The target was bacterial translation initiation factor IF-1.

Target sequence: MKENTIVVDGEVMESLPNTLFKVKIVGSEKVILCYLSGKMRKNYIKILPGDKVNIELTKYDLDRGRIIYRR

Starting minibinder: SNFAGLSKKEKKKLVKKNKKEAKKLVKIGKKLVKRLKGKFRRRGERILRTAINLNKWIKETDDAETSQLIVDIMRYDVLKLRRLIAEQANQ

Predicted starting complex, target first:
């Protein structure tokens, strides 16, 4: 279970409606669609373009990520 | 790099190349972590764990874009390990 997820560094490129974000994976040219973790939403964490974030990815879908921390 | 201009055969070659590269990157990562001590080693082992997991993931894909993303992340993991070694040396 835990070996099916990794945490990577990302940079927020764009805020989208419904608390979605385009995030560039550091080290790659790829920009993926990300959403806030439930804990971050409950704590009203605000994410802005330029912010550095930690993204949780699963092996089942590398085109979407879950933002779990704002650095 | 652009995947739209690659044939099916070229994409297969890229996936094979990326799988070989992932194996090499894990070997490099293990060697780098051995040079770290204390708090730097603990940080390095977390980075290495991610790279090891990615090497397992790449074995299960035949998609060129996915394989390249995995290698890109792993190369950045190795860069982070080299930076940790430099931080340790300046301590």
């Amino acid at each position: 279970m835990k070996e099916n997820t990794i945490v990577v560094d990302g940079e927020v490129m764009e805020s989208l409606p419904n608390t979605l974000f385009k995030v560039k994976i550091v080290g790659s040219e790829k920009v993926i669609l990300c959403y806030l973790s439930g804990k971050m939403r409950k704590n009203y964490i605000k994410i802005l373009p330029g912010d550095k974030v930690n993204i949780e990815l699963t092996k089942y879908d590398l085109d979407r990520g879950r933002i779990i921390y704002r650095r | 790099s652009n995947f739209a201009g690659l044939s099916k055969k070229e994409k297969k070659k890229l996936v094979k190349k990326n799988k070989k590269e992932a194996k090499k990157l894990v070997k490099i990562g293990k060697k780098l972590v051995k040079r770290l001590k204390g708090k730097f080693r603990r940080r390095g082992e977390r980075i290495l764990r991610t790279a090891i997991n990615l090497n397992k993931w790449i074995k299960e894909t035949d998609d060129a874009e996915t394989s390249q993303l995995i290698v890109d992340i792993m190369r950045y993991d190795v860069l982070k390990l080299r930076r940790l070694i430099a931080e340790q040396a300046n301590q």

All structures here were computer models, and the binding outcomes were predicted from them rather than measured.

In terms of binding the target, Lys56Leu/Ile70Arg was predicted to make the binder far inferior to the starting design. On helix 2, Lys56 had only grazed target Glu3, and leucine made no lasting contact. On helix 3, Ile70 had rested against target Leu62, whereas arginine hydrogen-bonded to the backbone of target Lys59. Binder Trp57 also lost Leu62 and its hydrogen bond to the Glu3 backbone, and binder Ser1 lost its bond to the target's Glu29 backbone. A charge beside that hydrophobic patch may have unsettled the fit.

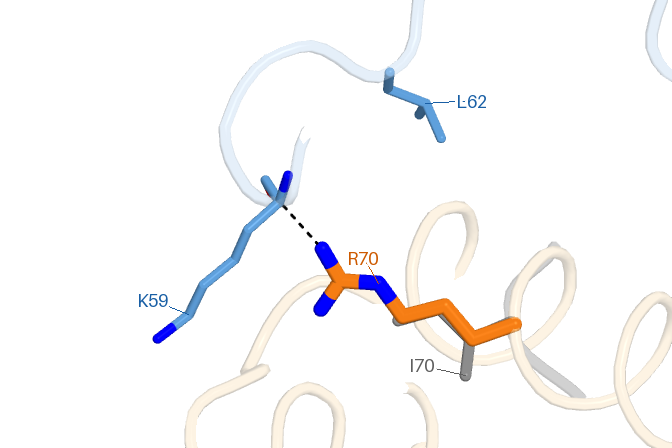
Ile70Arg near target Lys59 and Leu62, with the old side chain gray, the new one orange and target residues blue. Only one of the repeated predictions is pictured each time, with dashes for its possible hydrogen bonds; the text follows the consensus of the predictions, so the two can differ.

With Leu54Trp/Trp57Arg/Asp72Asn, predicted affinity fell sharply, and the binder could not be placed reliably. Leu54 had touched target Ile6, and Asp72 had touched target Ser28. Trp57 had lain against target Asn4, Thr5, Ile6, Thr58, Lys59 and Leu62 while hydrogen-bonding to the Glu3 backbone. A flexible, charged arginine would be a poor replacement for that broad ring, though the other substitutions could have contributed.

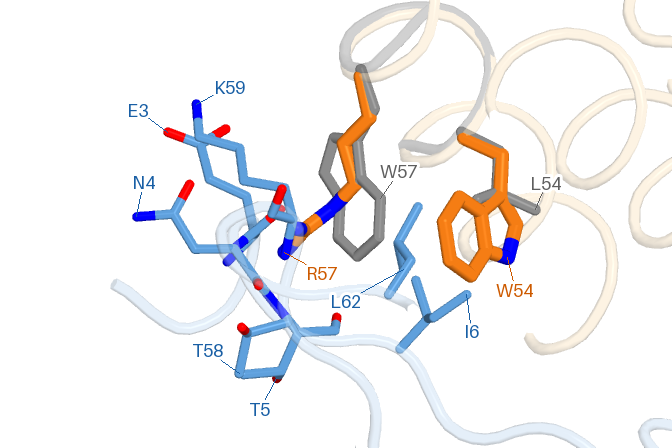
Trp57Arg and Leu54Trp laid onto the earlier design's pose, near target Glu3 to Ile6, Thr58, Lys59 and Leu62.

The variant Ile70Val/Tyr76Phe gave a predicted loss of affinity. Phenylalanine kept the tyrosine's contacts with target Val26 and Gly27, but the shorter valine no longer reached target Leu62, and the Ser1 hydrogen bond disappeared again. The shortening at 70 seemed the likelier cause, although it was not tested alone.

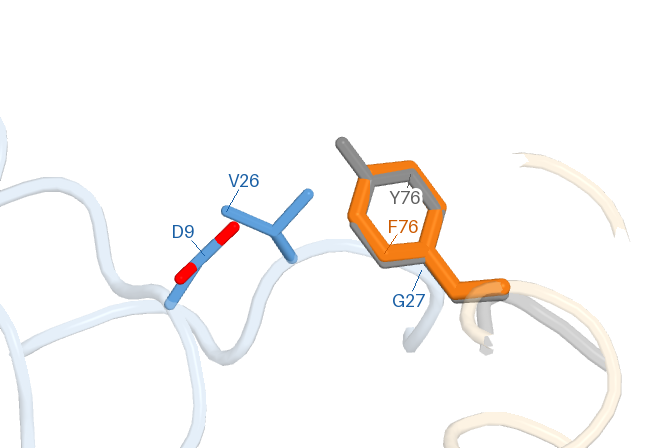
Tyr76Phe near target Asp9, Val26 and Gly27.

As a result of Thr50Ile/Ala51Met/Asn53Ile, affinity was predicted to be gained. On helix 2, Ile50 kept the threonine's contact with target Ile6, while Ile53 kept the asparagine's contact with target Glu3 and also reached Ile6. Position 51 stayed out of the interface. Surrounding a hydrophobic strand residue with nonpolar side chains plausibly helped, though no single substitution could be credited. All three were carried forward in what became the best design so far.

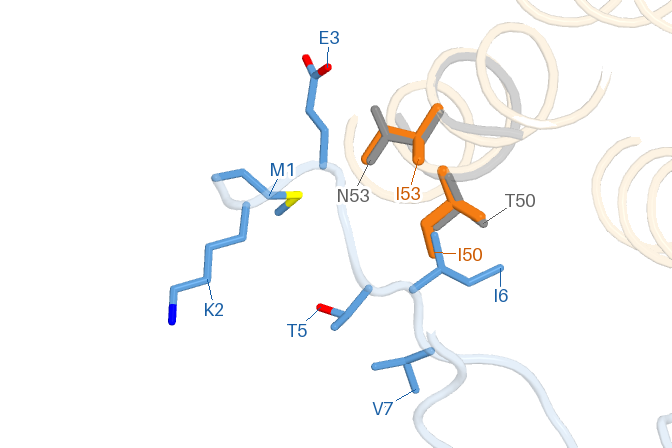
Asn53Ile and Thr50Ile beside the target's N-terminal stretch, including Glu3 and Ile6.

For binding, Glu60Asp/Glu65Asp presumably left the binder on par with the best design so far, and it was not kept. Glu60 had formed a salt bridge with target Lys59, and Glu65 with target Lys30. The shorter aspartates made neither, suggesting that these bridges were worth little together. Glu65 had also sat near target Asp63, so relief of that repulsion may have offset some loss.

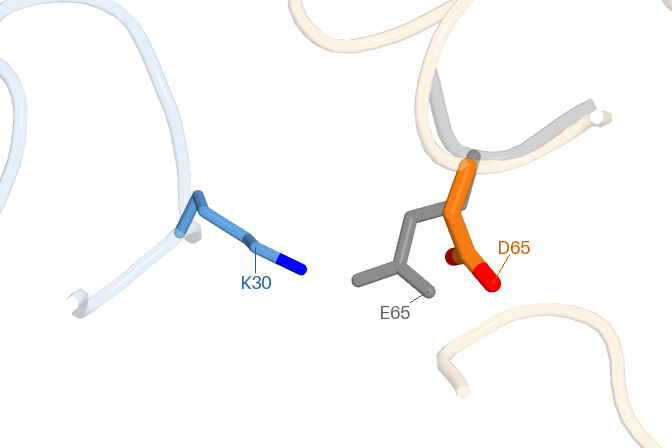
Glu65Asp near target Lys30.

With Lys56Phe/Leu69Met/Lys80Val, modeled affinity dropped steeply. In the best design so far, Lys56 formed a salt bridge with target Glu3, and Lys80 on helix 3 formed one with target Asp9. Both vanished, with Phe56 touching target Lys2 instead. Met69 kept the leucine's contact with target Lys30 but lost Ile25, and binder Asp72 lost a hydrogen bond to target Ser28. A new bridge from binder Arg49 to Glu3 evidently could not compensate.

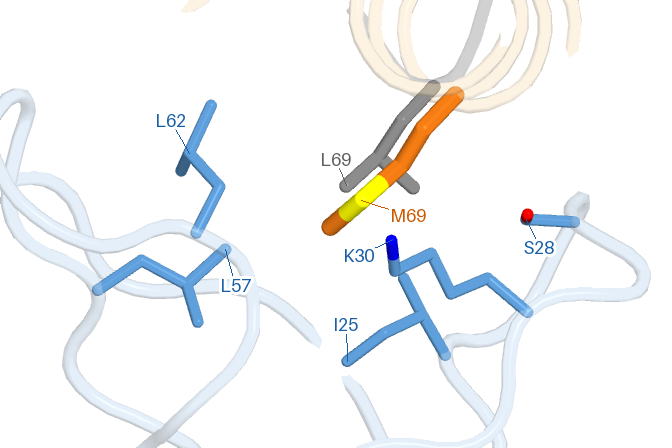
Leu69Met among target Ile25, Ser28, Lys30, Leu57 and Leu62.

The variant Tyr76Lys/Lys80Tyr produced a large predicted loss of affinity. Lys76 still lay against target Val26 and Gly27, but lacked the contact that the tyrosine now made with target Asp9. Tyr80 did not replace the salt bridge to that same aspartate. Moving the positive charge one helical turn back apparently left Asp9 without a partner.

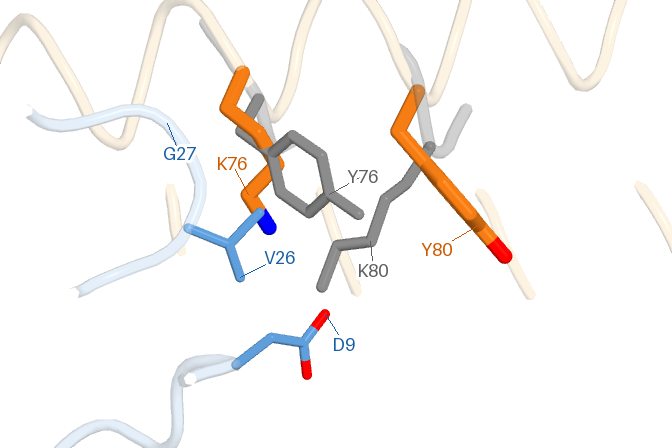
Tyr76Lys and Lys80Tyr near target Asp9, Val26 and Gly27.

As a result of Arg49Leu/Trp57Leu/Glu60Gln, much of the predicted affinity was lost, and no dependable binding arrangement emerged. Arg49 had made no lasting contact, and the Glu60 bridge to target Lys59 had already looked dispensable. That pointed to Trp57, since leucine is hydrophobic but can neither cover the same surface nor donate a side-chain hydrogen bond.

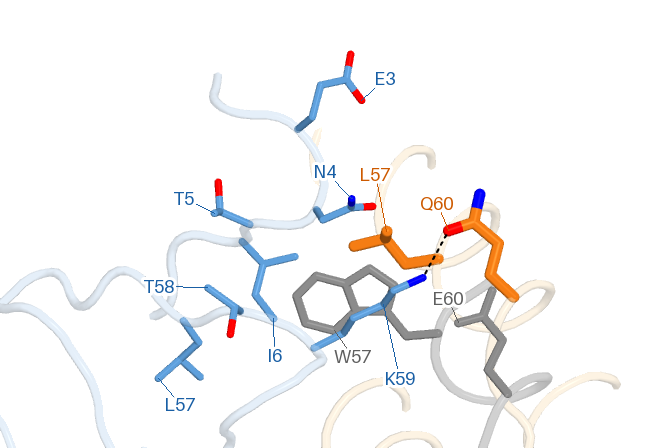
Trp57Leu and Glu60Gln near target Glu3 to Ile6 and Leu57 to Lys59.

As a partner for the target, the Arg49Phe/Leu54Met/Leu69Met variant was predicted to be much inferior to the best design so far. Its position on the target was uncertain, so new contacts could not be read. The leucines had touched target Ile6 (from 54) and target Ile25 and Lys30 (from 69). Longer, more flexible methionines may have fitted poorly, but the cause remained unresolved.

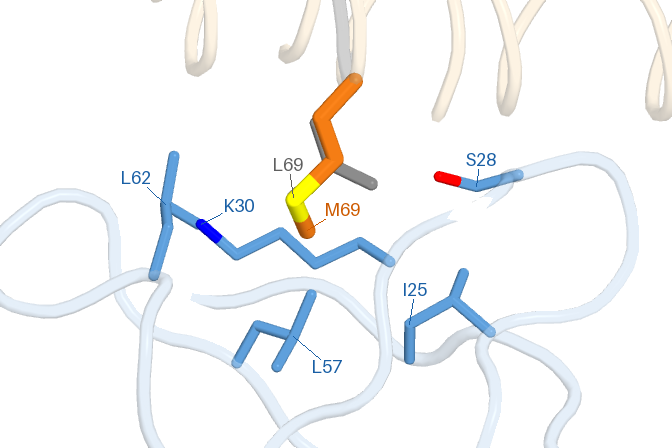
Leu69Met near target Ile25, Lys30 and Leu62.

With Ser1Tyr/Tyr76Ser/Lys80Ser, computed affinity fell a long way. At the binder's N-terminus, Tyr1 hydrogen-bonded to the backbone of target Glu29, which the serine by then only brushed. However, the small Ser76 scarcely reached target Val26 and Gly27, and neither new serine engaged target Asp9. Stripping this part of helix 3 probably outweighed the added bond.

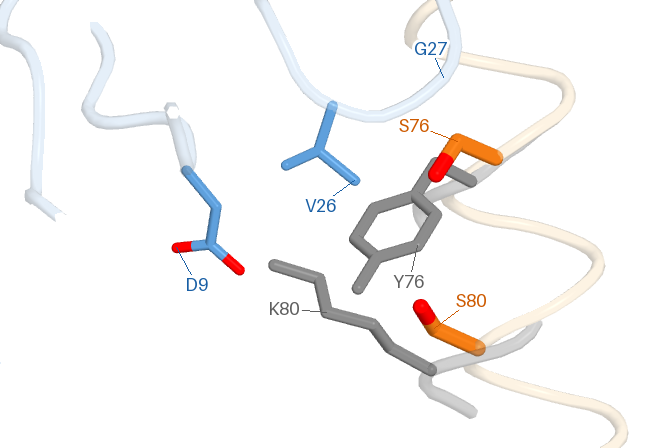
Tyr76Ser and Lys80Ser near target Asp9, Val26 and Gly27.

The variant Ser1Arg/Tyr76Glu came out about level in predicted affinity and was not adopted. Arg1 hydrogen-bonded to the target's Glu29 backbone, while Glu76 kept only Val26 among the tyrosine's partners. Binder Ile50 gained contact with target Met1, and binder Glu65 with target Lys30. A ring at 76 therefore seemed replaceable, at least with these gains and with Lys80 still present.

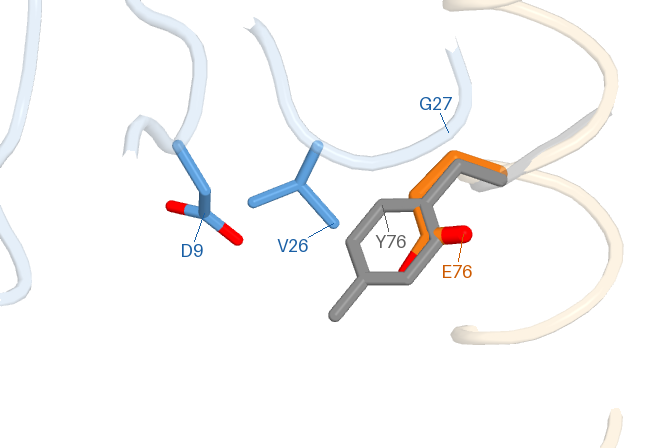
Tyr76Glu near target Asp9, Val26 and Gly27.

As a result of Glu65Asp/Leu69His, predicted affinity was heavily reduced. Asp65 again lost the bridge to target Lys30, but that had been tolerated earlier, which implicated the histidine. His69 kept target Ile25 and Lys30 and added Leu62, while the hydrogen bond from binder Asp72 to target Ser28 broke. A polar ring probably suited this largely nonpolar site poorly, despite touching more of it.

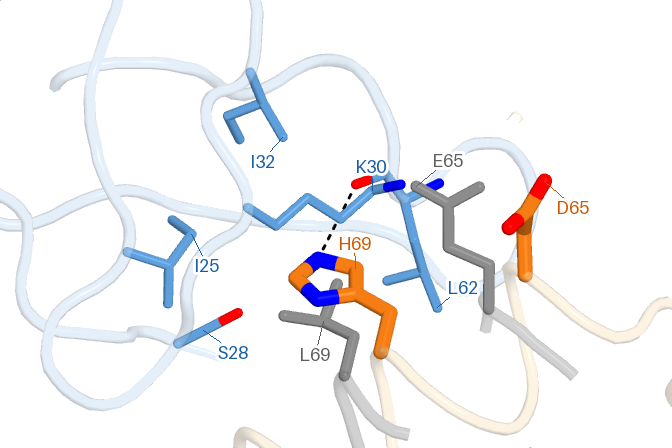
Leu69His and Glu65Asp near target Ile25, Ser28, Lys30, Ile32 and Leu62.

In terms of binding, Leu54Tyr/Lys56His/Trp57Leu presumably made the binder far worse than the best design so far, and the model settled on no trustworthy complex. The substitutions put a bulky ring where leucine had met target Ile6, removed the lysine paired with target Glu3, and again shrank the tryptophan. This fitted an anchoring role for Trp57 without isolating it.

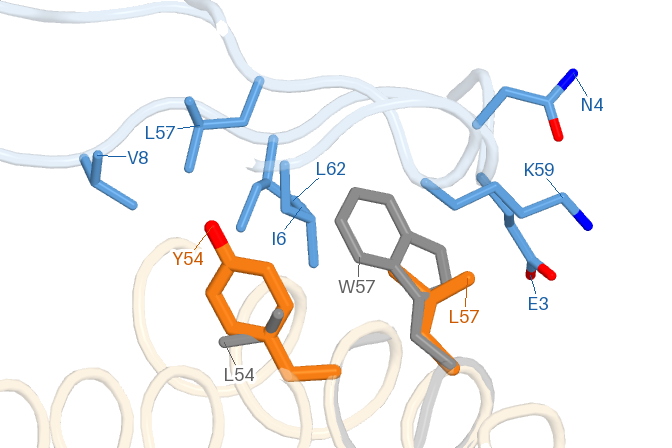
Trp57Leu and Leu54Tyr laid onto the earlier design's pose, near target Glu3, Asn4, Ile6, Lys59 and Leu62.

With Leu54Ile/Lys56Tyr/Tyr76Ile, the expected affinity declined greatly. Ile54 still touched target Ile6, and Ile76 held target Val26 and Gly27 but not Asp9. Tyr56 gave up the salt bridge to target Glu3, and binder Ile73 slipped off target Ile25. The missing charge pair may have mattered, as may the new isoleucines, whose branching near the backbone suits helices less well than leucine does.

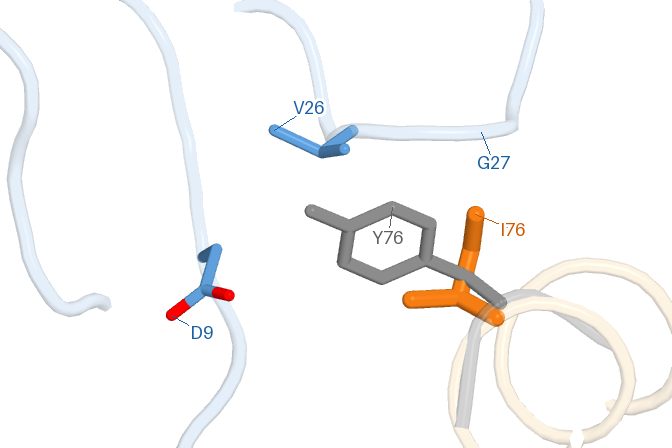
Tyr76Ile near target Asp9, Val26 and Gly27.

The variant Arg49His/Leu69Ile showed a predicted loss of affinity. His49 merely skimmed target Met1, where arginine had made no stable contact. Ile69 kept target Lys30 but exchanged Ile25 for Leu62. Because leucine and isoleucine are isomers, this suggested that shape mattered at 69 as well as hydrophobicity, though the histidine could have shared the blame.

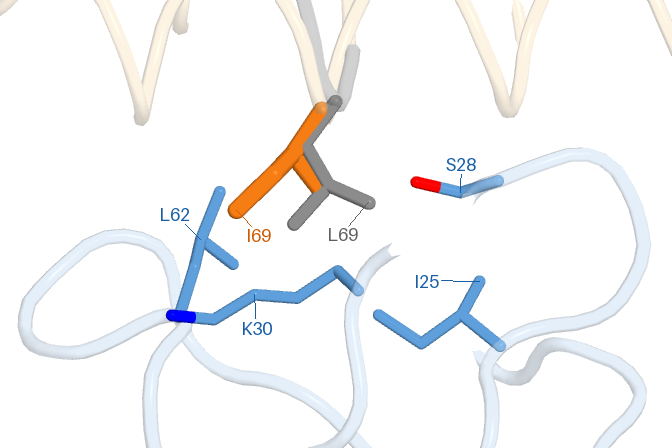
Leu69Ile near target Ile25, Ser28, Lys30 and Leu62.

As a result of Arg49Tyr/Thr66Val/Leu69Ser, a great deal of predicted affinity was lost, along with any clear placement of the binder. Arg49 had been free of the target, and Thr66 on helix 3 had only lightly touched target Leu62. The likeliest problem was therefore the small, polar serine, which could hardly fill the leucine's space against target Ile25 and Lys30.

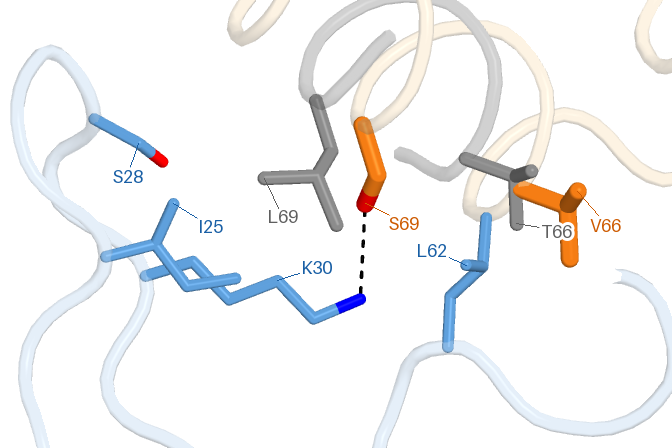
Leu69Ser and Thr66Val near target Ile25, Ser28, Lys30 and Leu62.

For binding the target, Leu54Ala/Asp77Ser was predicted to make the binder superior to the best design so far, and both substitutions were carried forward. The contacts did not explain this. Ala54 gave up target Ile6, position 77 on helix 3 touched the target neither before nor after, and binder Ile73 lost target Ile25. Alanine may have relieved crowding, or removing the aspartate may have helped near target Asp9, but these remained guesses.

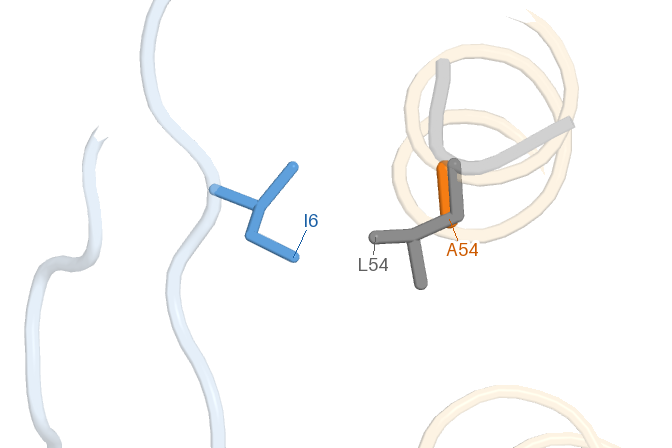
Leu54Ala near target Ile6.

With Glu65Leu/Asp72Ile/Lys80Pro, predicted affinity fell drastically, and the complex could not be modeled with confidence. These side chains could not reproduce the salt bridges to target Lys30 and Asp9, or the hydrogen bond from Asp72 to target Ser28. Proline may also have distorted helix 3.

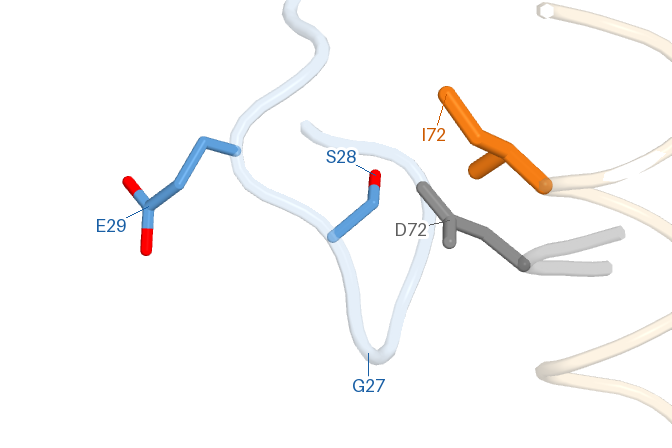
Asp72Ile near target Gly27, Ser28 and Glu29.

The variant Arg49Ile/Ile50Phe/Lys80His led to a large predicted affinity loss. Ile49 kept the contact that arginine now made with target Met1, Phe50 reached target Val7 as well as Ile6, and binder Trp57 gained target Leu57. However, His80, probably mostly uncharged, lost the bridge to target Asp9. The Lys56 bridge to target Glu3 and the Asp72 hydrogen bond to target Ser28 also broke. The extra nonpolar contact apparently did not repay those losses.

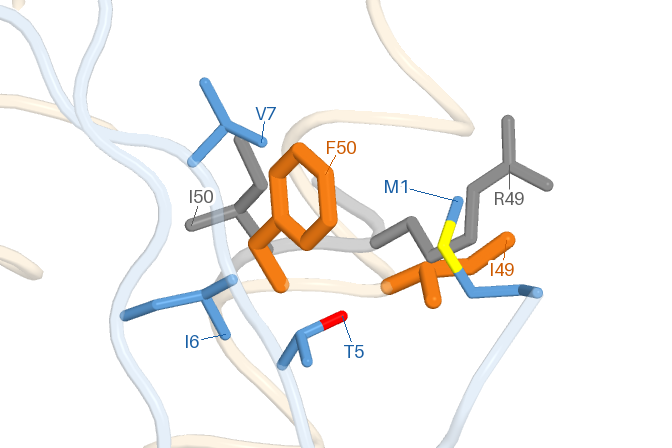
Ile50Phe and Arg49Ile near target Met1, Thr5, Ile6 and Val7.

The best design overall carried Thr50Ile/Ala51Met/Asn53Ile/Leu54Ala/Asp77Ser. It had a confidently modeled interface and was predicted to bind far better than the starting design.

Final sequence: SNFAGLSKKEKKKLVKKNKKEAKKLVKIGKKLVKRLKGKFRRRGERILRIMIIANKWIKETDDAETSQLIVDIMRYSVLKLRRLIAEQANQ

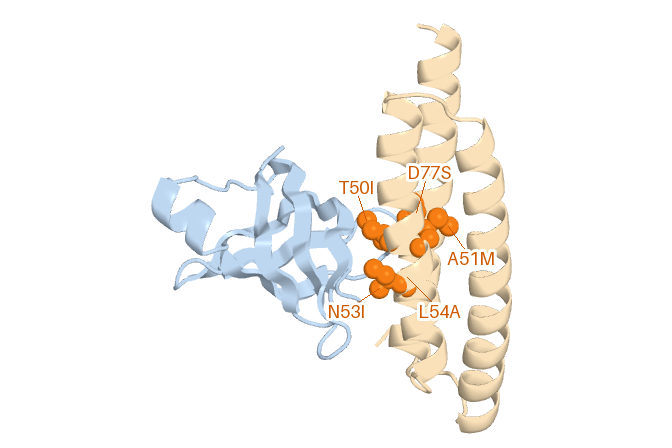
The whole final complex, with the target pale blue, the binder pale orange and side chains that differ from the start as orange spheres.

The predictions favored a hydrophobic center built from binder helices 2 and 3, although substitutions always came in groups, so each position's role was inferred. Trp57 looked like the anchor, spanning the target's N-terminal stretch and the region from Thr58 to Leu62, and every variant replacing it lost a reliable placement. Isoleucines at 50 and 53, with Ile73, surrounded target Ile6. Leucine was preferred at 69, against target Ile25 and Lys30, and isoleucine at 70, against target Leu62. Position 54 did best as alanine, alongside Ser77.

Around that center, the predictions favored lysines at 56 and 80 facing target Glu3 and Asp9, and Asp72 hydrogen-bonded to target Ser28. The glutamates at 60 and 65 tolerated shortening, and Tyr76 could give way to glutamate when paired with Arg1. The changes they disfavored were replacing the tryptophan, adding bulk at 54, reshaping or polarizing 69 and 70, and giving up the lysine salt bridges for more hydrophobic surface.